The starting design is a nanobody, a single antibody domain of 115 residues, posed against an HxlR-family transcriptional regulator from Sinomicrobium oceani. Proteins of this family bind DNA and control transcription. Both the poses and the changes in affinity described here are a structure prediction model's own estimates, and nothing has been measured in a laboratory.

Target sequence: MPFSTRETSEKTNVKPVSVLFDLLGRSRAVDILWYLSSGTRTFRKLRDHCSPVSPTTLDKRLKELIQGCLIEKIPEGYALTTQGKDILEILKPLEPWATQWASMFEKP

Starting nanobody sequence: QVQLVESGGGLVQAGGSLRLSCAASGFDISLYNMYWYRQAPGKEREWVAAISGNGKYKEYADSVKGRFTISRDNAKNTVYLQMNSLKPEDTAVYYCYVSRKREYWGQGTQVTVSA

Numbering runs straight along each chain as shown, not by an antibody scheme. In the starting pose, the nanobody sits on a strand-and-loop stretch of the target, residues 72 to 82, and on the helix that follows. Asn33 and Tyr35 in CDR1 reach target Glu72, and Asn33 also bonds with target Thr82. Gly53 and Tyr57 in CDR2 meet target Thr82 and Lys85. Tyr97 in CDR3 and the framework residues Tyr37 and Trp105 lie against target Pro75. Each design below is compared with the parent sequence, meaning the best one so far.

Q: What do leucine 31 to serine and glycine 53 to threonine do together? Leu31 in CDR1 only grazes target Thr82 and Gln83, while Gly53 in CDR2 gives a backbone hydrogen bond to target Thr82.

A: The pair is predicted to be severely damaging, so the parent sequence stands. The model no longer places the nanobody with confidence, so no new contacts can be read. One possible reason is that threonine's added bulk crowds a spot where glycine has no side chain.

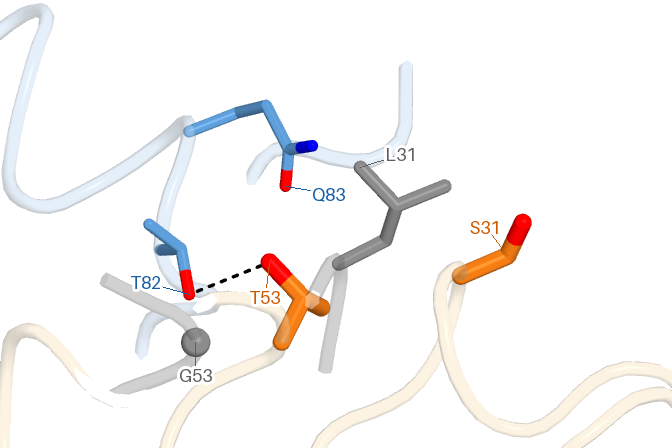
Glycine 53 to threonine and leucine 31 to serine near target Thr82 and Gln83, with old side chains gray, new ones orange and target residues blue. Each close-up shows one of several predicted models, with close polar atoms joined by dashes; the text counts only contacts that most of the models share.

Q: How does the design fare with tyrosine 97 to phenylalanine and arginine 100 to tyrosine, both in CDR3? Tyr97 lies against target Ile74 and Pro75; Arg100 has no steady contact with the target.

A: It outperforms the parent sequence in silico and becomes the new parent. Phe97 keeps the same two neighbors, and Tyr100 still touches nothing steadily. Elsewhere, Tyr57 loses its hydrogen bond to the backbone of target Lys85. A plain aromatic ring probably suits the nonpolar Ile74 and Pro75, though the two substitutions cannot be separated.

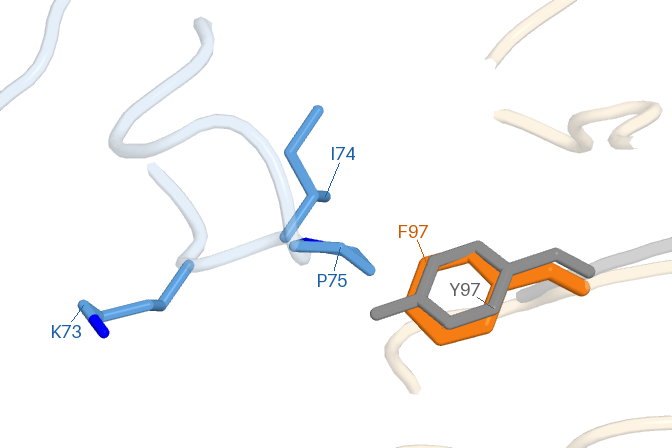
Tyrosine 97 to phenylalanine near target Lys73, Ile74 and Pro75.

Q: Can asparagine 33 become serine while tyrosine 57 becomes glutamate? Asn33 hydrogen-bonds with target Glu72, Thr82 and the backbone of Leu80, and sits against Thr81. Tyr57 covers target Lys85.

A: The design is expected to reduce affinity greatly, and it is not carried forward. Its pose is too uncertain to show what replaces those contacts. Serine is shorter than asparagine and may not span the same set of partners, but glutamate's share of the damage is unknown.

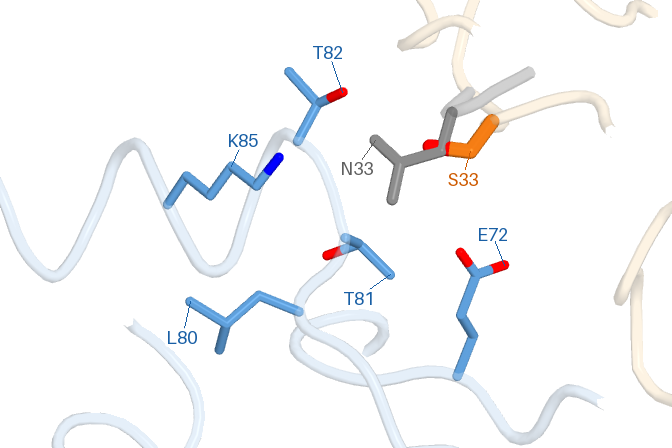
Asparagine 33 to serine near target Glu72, Leu80, Thr81, Thr82 and Lys85.

Q: What follows from asparagine 54 to tyrosine in CDR2 with phenylalanine 97 to isoleucine in CDR3? Asn54 lightly touches target Thr82 and Asp86; Phe97 rests on target Ile74 and Pro75.

A: This design is predicted to bind far worse, and the parent sequence is kept. No reliable contacts emerge for either new residue. Isoleucine is nonpolar but lacks an aromatic ring, which may matter beside Pro75; the bulkier Tyr54 could equally be at fault.

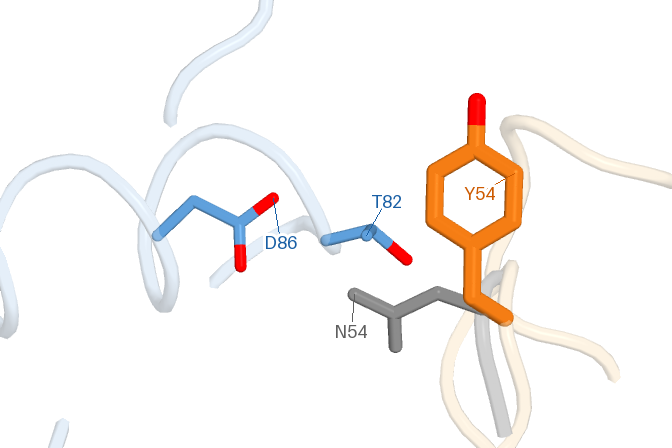
Asparagine 54 to tyrosine near target Thr82 and Asp86.

Q: And tyrosine 35 to serine with serine 52 to arginine? Tyr35 hydrogen-bonds to target Glu72 and leans on Ile74, while Ser52 in CDR2 sits against target Thr82.

A: The pair underperforms in silico by a wide margin and is dropped. The model finds no dependable placement for it. Serine is too small to replace the broad ring of Tyr35, a likely part of the loss, although the large, charged Arg52 may add to it.

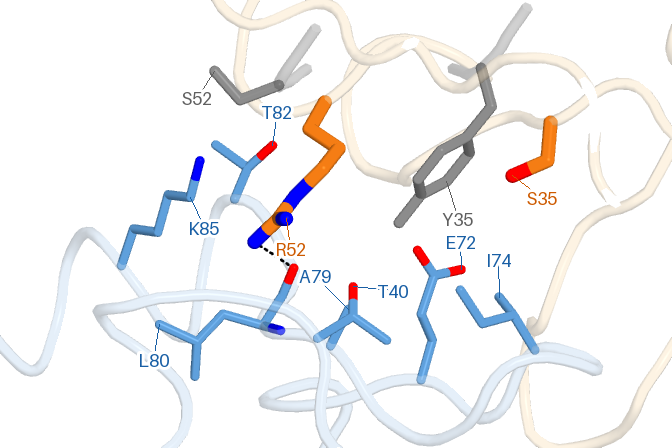
Serine 52 to arginine and tyrosine 35 to serine near target Thr40, Glu72, Ile74, Ala79, Leu80, Thr82 and Lys85.

Q: Does it matter if tyrosine 57 becomes phenylalanine while phenylalanine 97 returns to tyrosine? Tyr57 lies over target Lys85, and Phe97 over target Ile74 and Pro75.

A: The design is predicted to be tolerated, with affinity about unchanged, so the parent sequence stays. Phe57 covers Lys85 and also Glu89, and Tyr97 keeps both neighbors. Asn33 gains a backbone hydrogen bond to target Thr82, while Ser99 loses its bond to the backbone of Lys73. Both positions keep an aromatic ring, which may be why so little changes.

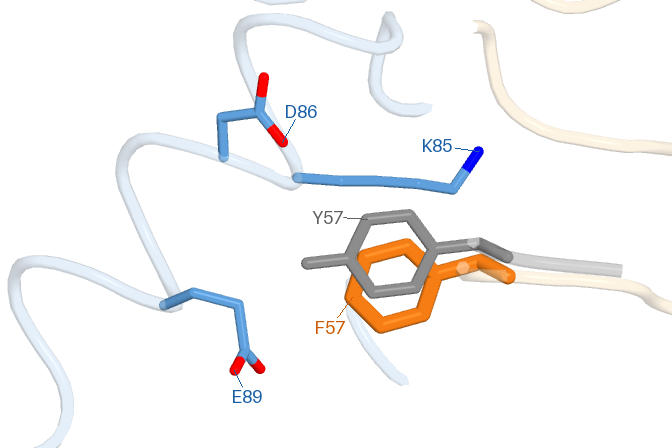
Tyrosine 57 to phenylalanine near target Lys85, Asp86 and Glu89.

Q: What about leucine 31 to phenylalanine with serine 99 to aspartate? In the current parent, Leu31 gives a backbone hydrogen bond to target Gln83. Ser99 in CDR3 touches target Glu72 and hydrogen-bonds to the backbone of Lys73.

A: A large loss of affinity is predicted, and the design goes no further. Its new contacts cannot be trusted. Aspartate would bring a negative charge close to the negative Glu72, a plausible source of repulsion, but Phe31 is not cleared.

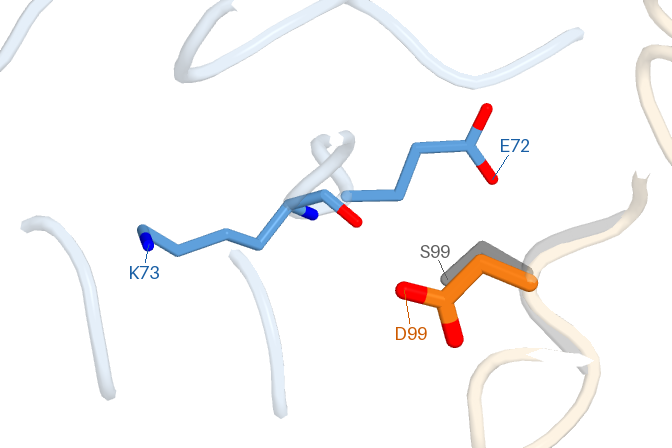
Serine 99 to aspartate near target Glu72 and Lys73, with the variant laid onto the earlier design's pose.

Q: Can leucine 31 to isoleucine sit alongside glycine 53 to arginine? Leu31 and Gly53 each offer a backbone hydrogen bond, to target Gln83 and Thr82 respectively.

A: The pair is predicted to be highly damaging, leaving the parent sequence in place. Once again the predicted pose is unreliable. Arginine puts a long, charged side chain where there was none, which may be too much for this close contact, though the design does not isolate it.

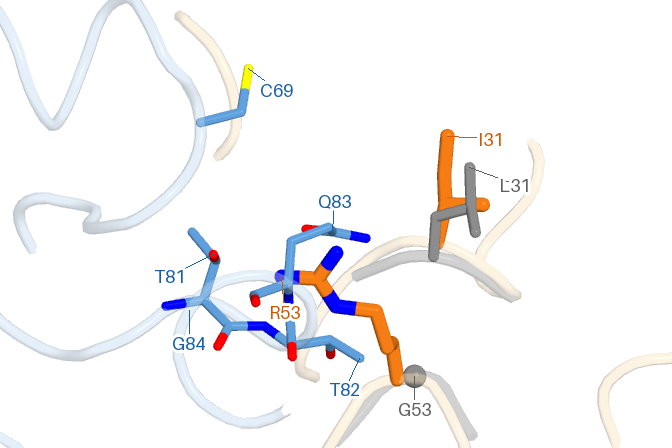
Leucine 31 to isoleucine and glycine 53 to arginine near target Cys69, Thr81, Thr82, Gln83 and Gly84, with the variant laid onto the earlier design's pose.

Q: How does leucine 31 to isoleucine behave with tyrosine 32 to arginine? Leu31 holds target Gln83 through its backbone, and its neighbor Tyr32 makes slight contact with target Thr82.

A: The design is predicted to bind worse and is set aside. Ile31 now only brushes Gln83, and Arg32 only brushes Glu72. Asn54 gains contact with Thr82, but Asn33 loses its contact with Thr81 and its hydrogen bonds with Thr82. Those lost polar contacts fit the decline, whichever substitution causes them.

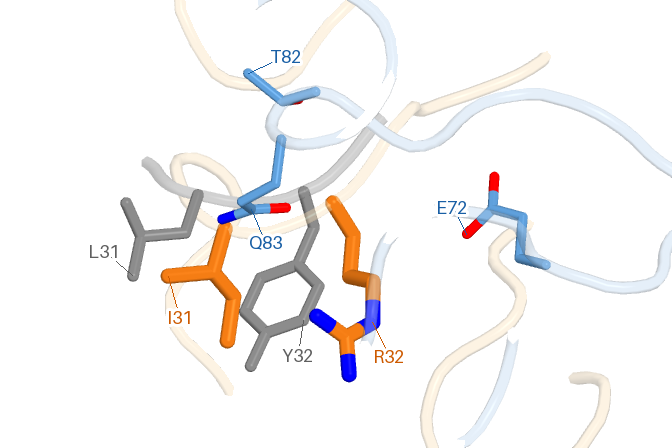
Leucine 31 to isoleucine and tyrosine 32 to arginine near target Glu72, Thr82 and Gln83.

Q: What does leucine 31 to asparagine do by itself, given that Leu31 reaches target Gln83 through its backbone?

A: Affinity is predicted to stay about level, and the parent sequence is retained. Asn31 makes the same backbone hydrogen bond to Gln83. Because the backbone makes this contact, the polarity of the side chain may matter little.

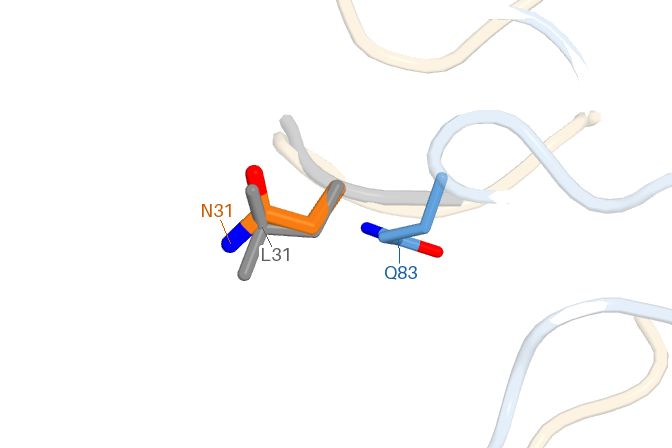
Leucine 31 to asparagine near target Gln83.

Q: Is serine acceptable at 33 when serine 99 becomes threonine? Asn33 bonds with target Glu72, Thr82 and the backbone of Leu80, and Ser99 meets target Glu72 and the backbone of Lys73.

A: The pair is expected to reduce affinity, so it is not adopted. Ser33 keeps only a hydrogen bond to Thr82, while Thr99 retains both of the old contacts. Glu59 gains a salt bridge with target Lys85. The contacts point to the shorter Ser33 as the weaker spot, without proving it.

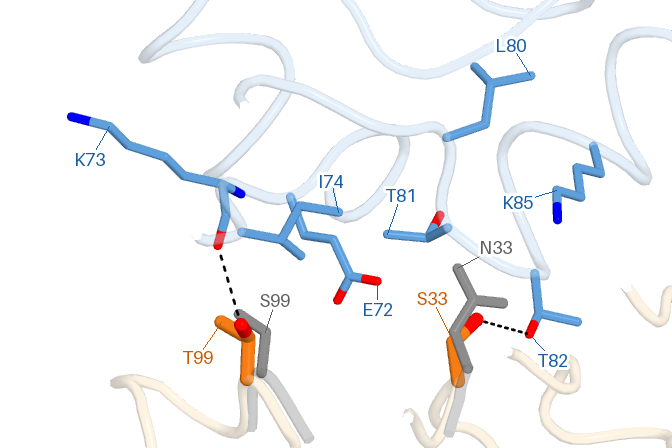
Asparagine 33 to serine and serine 99 to threonine near target Glu72, Lys73, Ile74, Leu80, Thr81, Thr82 and Lys85.

Q: And leucine 31 to methionine, again a single substitution next to target Gln83?

A: It is predicted to be neutral, and the parent sequence remains. Met31 preserves the backbone hydrogen bond to Gln83. Methionine is also nonpolar and similar in size to leucine, so a small effect is unsurprising.

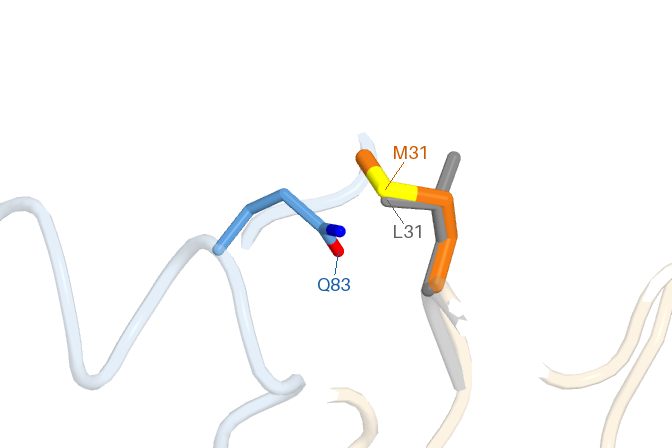
Leucine 31 to methionine near target Gln83.

Q: What if tyrosine 35 alone becomes lysine? Tyr35 hydrogen-bonds to target Glu72 and rests against target Ile74.

A: This one substitution is predicted to be severely damaging, and it is rejected. The model offers no trustworthy new contacts. Lysine's positive charge might seem welcome near Glu72, but it has no aromatic ring to set against Ile74, which may be what costs the design.

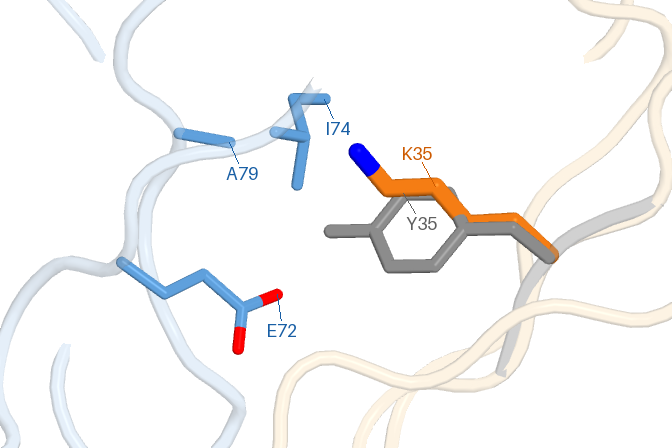
Tyrosine 35 to lysine near target Glu72, Ile74 and Ala79, with the variant laid onto the earlier design's pose.

Q: How do tyrosine 32 to glycine and serine 99 to methionine fare? Tyr32 has slight contact with target Thr82; Ser99 touches Glu72 and bonds to the backbone of Lys73.

A: The design underperforms the parent sequence in silico and is not kept. Gly32 still grazes Thr82, and Met99 touches Glu72 without the bond to Lys73. Asn54 gains contact with Thr82 and Glu59 a salt bridge with Lys85, but Leu31 loses Gln83 and Asn33 loses the backbone of Thr82. Removing the Tyr32 side chain may unsettle CDR1, though Met99 shares the suspicion.

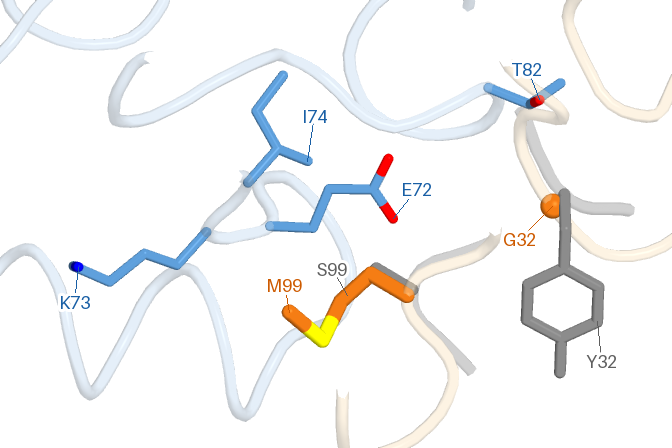
Serine 99 to methionine and tyrosine 32 to glycine near target Glu72, Lys73, Ile74 and Thr82.

Q: Can CDR1 accept asparagine 33 to aspartate and tyrosine 35 to leucine? Both old residues hydrogen-bond with target Glu72; Asn33 also holds Thr82 and the backbone of Leu80, and Tyr35 leans on Ile74.

A: The pair is predicted to bind far worse, so the parent sequence stands. No confident arrangement replaces the old one. Aspartate would place a negative charge near the negative Glu72, and leucine cannot form a side-chain hydrogen bond; either could contribute.

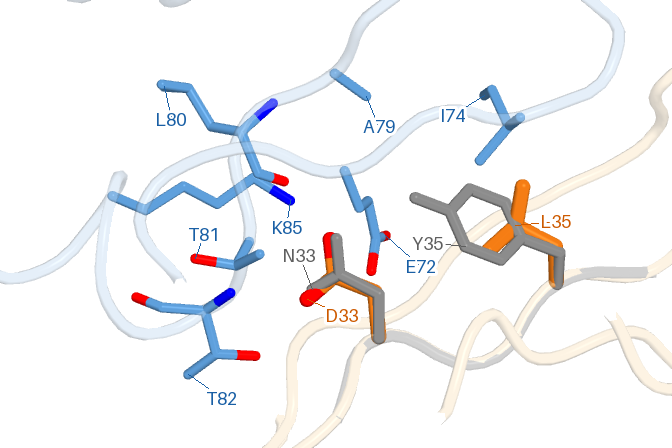
Asparagine 33 to aspartate and tyrosine 35 to leucine near target Glu72, Ile74, Ala79, Leu80, Thr81, Thr82 and Lys85.

Q: What do lysine 58 to proline in CDR2 and glutamate 103 to glutamine in CDR3 bring? Lys58 has no steady target contact, and Glu103 lightly touches target Lys73, Ile74 and Pro75.

A: The pair is predicted to be advantageous and becomes the new parent. Pro58 still touches nothing steadily, but Gln103 hydrogen-bonds to the backbone of Lys73. Asn54 gains a hydrogen bond to target Asp86, and Glu59 a salt bridge with Lys85. These added polar contacts fit the gain, but its division between the two substitutions is unknown.

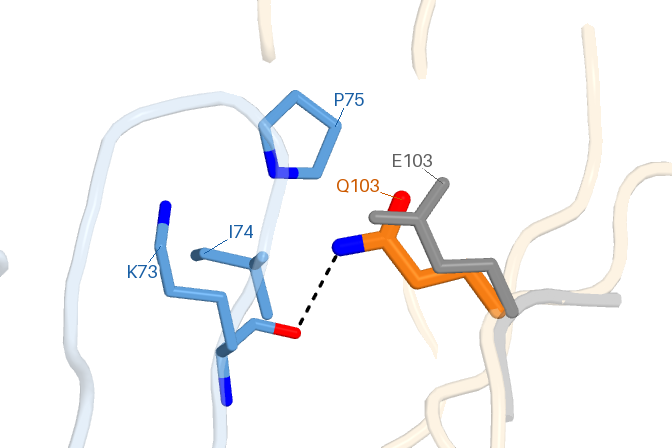
Glutamate 103 to glutamine near target Lys73, Ile74 and Pro75.

Q: Are tyrosine 57 to phenylalanine and glutamate 59 to glycine acceptable in this new parent? Tyr57 covers target Lys85 and hydrogen-bonds to Asp86, while Glu59 forms a salt bridge with Lys85.

A: The design is expected to reduce affinity and is left behind. Phe57 covers Lys85 and Glu89 but cannot hydrogen-bond to Asp86, and Gly59 has no steady contact. Losing the charge pair with Lys85 is a likely cost, perhaps along with the lost hydroxyl.

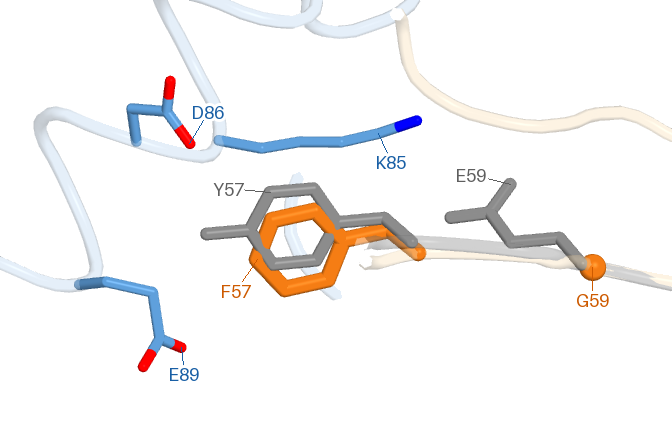
Tyrosine 57 to phenylalanine and glutamate 59 to glycine near target Lys85, Asp86 and Glu89.

Q: What does tyrosine 32 to arginine do alone, where Tyr32 only skims target Thr82?

A: It is predicted to bind worse, and the parent sequence is unchanged. Arg32 still only skims Thr82. Asn54 gains contact with Thr82, but Leu31 loses its backbone hydrogen bond to Gln83. The effect may therefore be indirect, with a charged residue at 32 disturbing its neighbor.

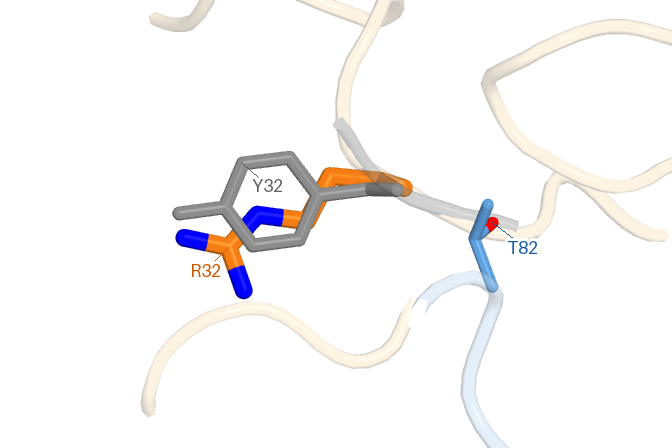
Tyrosine 32 to arginine near target Thr82.

Q: And serine 99 to valine, alone? Ser99 touches target Glu72 and hydrogen-bonds to the backbone of Lys73.

A: This substitution is predicted to enhance affinity, and it is carried forward. Val99 still sits against Glu72 but gives up the bond to Lys73. The contacts alone do not explain the gain; a compact, nonpolar side chain may simply suit this spot better.

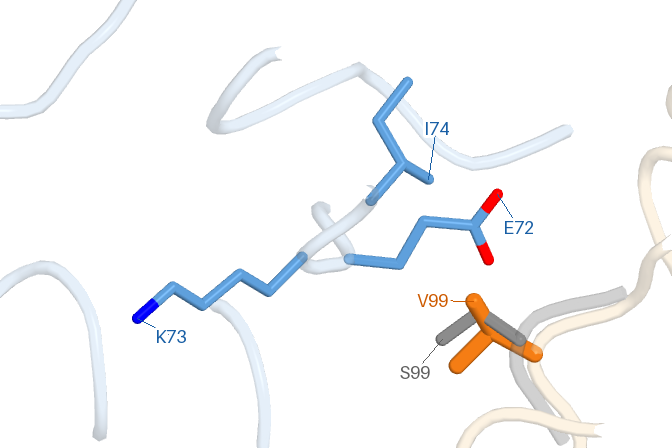
Serine 99 to valine near target Glu72, Lys73 and Ile74.

The overall best design therefore carries Pro58, Phe97, Val99, Tyr100 and Gln103, and is predicted to bind far better than the starting nanobody.

Final nanobody sequence: QVQLVESGGGLVQAGGSLRLSCAASGFDISLYNMYWYRQAPGKEREWVAAISGNGKYPEYADSVKGRFTISRDNAKNTVYLQMNSLKPEDTAVYYCFVVYKRQYWGQGTQVTVSA

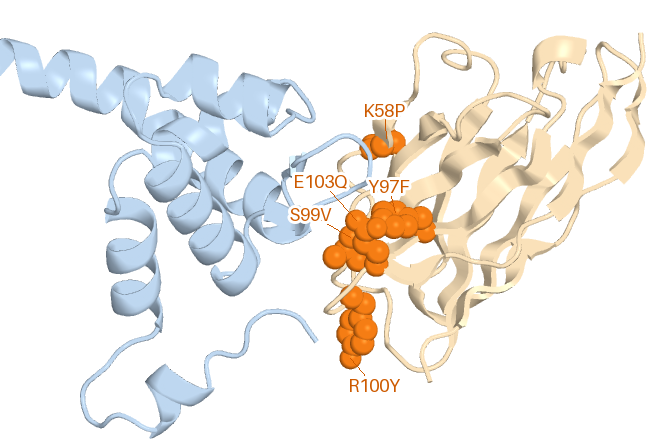
The whole final complex, with the target pale blue, the nanobody pale orange and the side chains that differ from the start shown as orange spheres.

What does this target want from a binder? The predictions favor an aromatic residue at nanobody position 35, where tyrosine meets target Glu72 and Ile74. Serine, lysine and leucine all come with large losses there, and lysine does so alone. Asparagine is favored at 33, where it links Glu72, Leu80 and Thr82; serine and aspartate appear only in losing designs, though always with a second substitution.

Near target Ile74 and Pro75, position 97 favors an aromatic ring, with phenylalanine or tyrosine both workable. At 99, against Glu72, small and nonpolar valine is favored, while aspartate is a risk. Glutamine at 103 is a promising partner for the backbone of Lys73.

Around the target helix, the predictions favor tyrosine at 57 and glutamate at 59, facing Lys85 and Asp86. Glycine at 53 looks worth keeping, since both larger replacements accompany large losses, though never alone. Position 31 is more forgiving: asparagine and methionine both keep its backbone bond to Gln83. Its neighbor 32 is less so, and arginine there is best avoided even though Tyr32 itself touches little.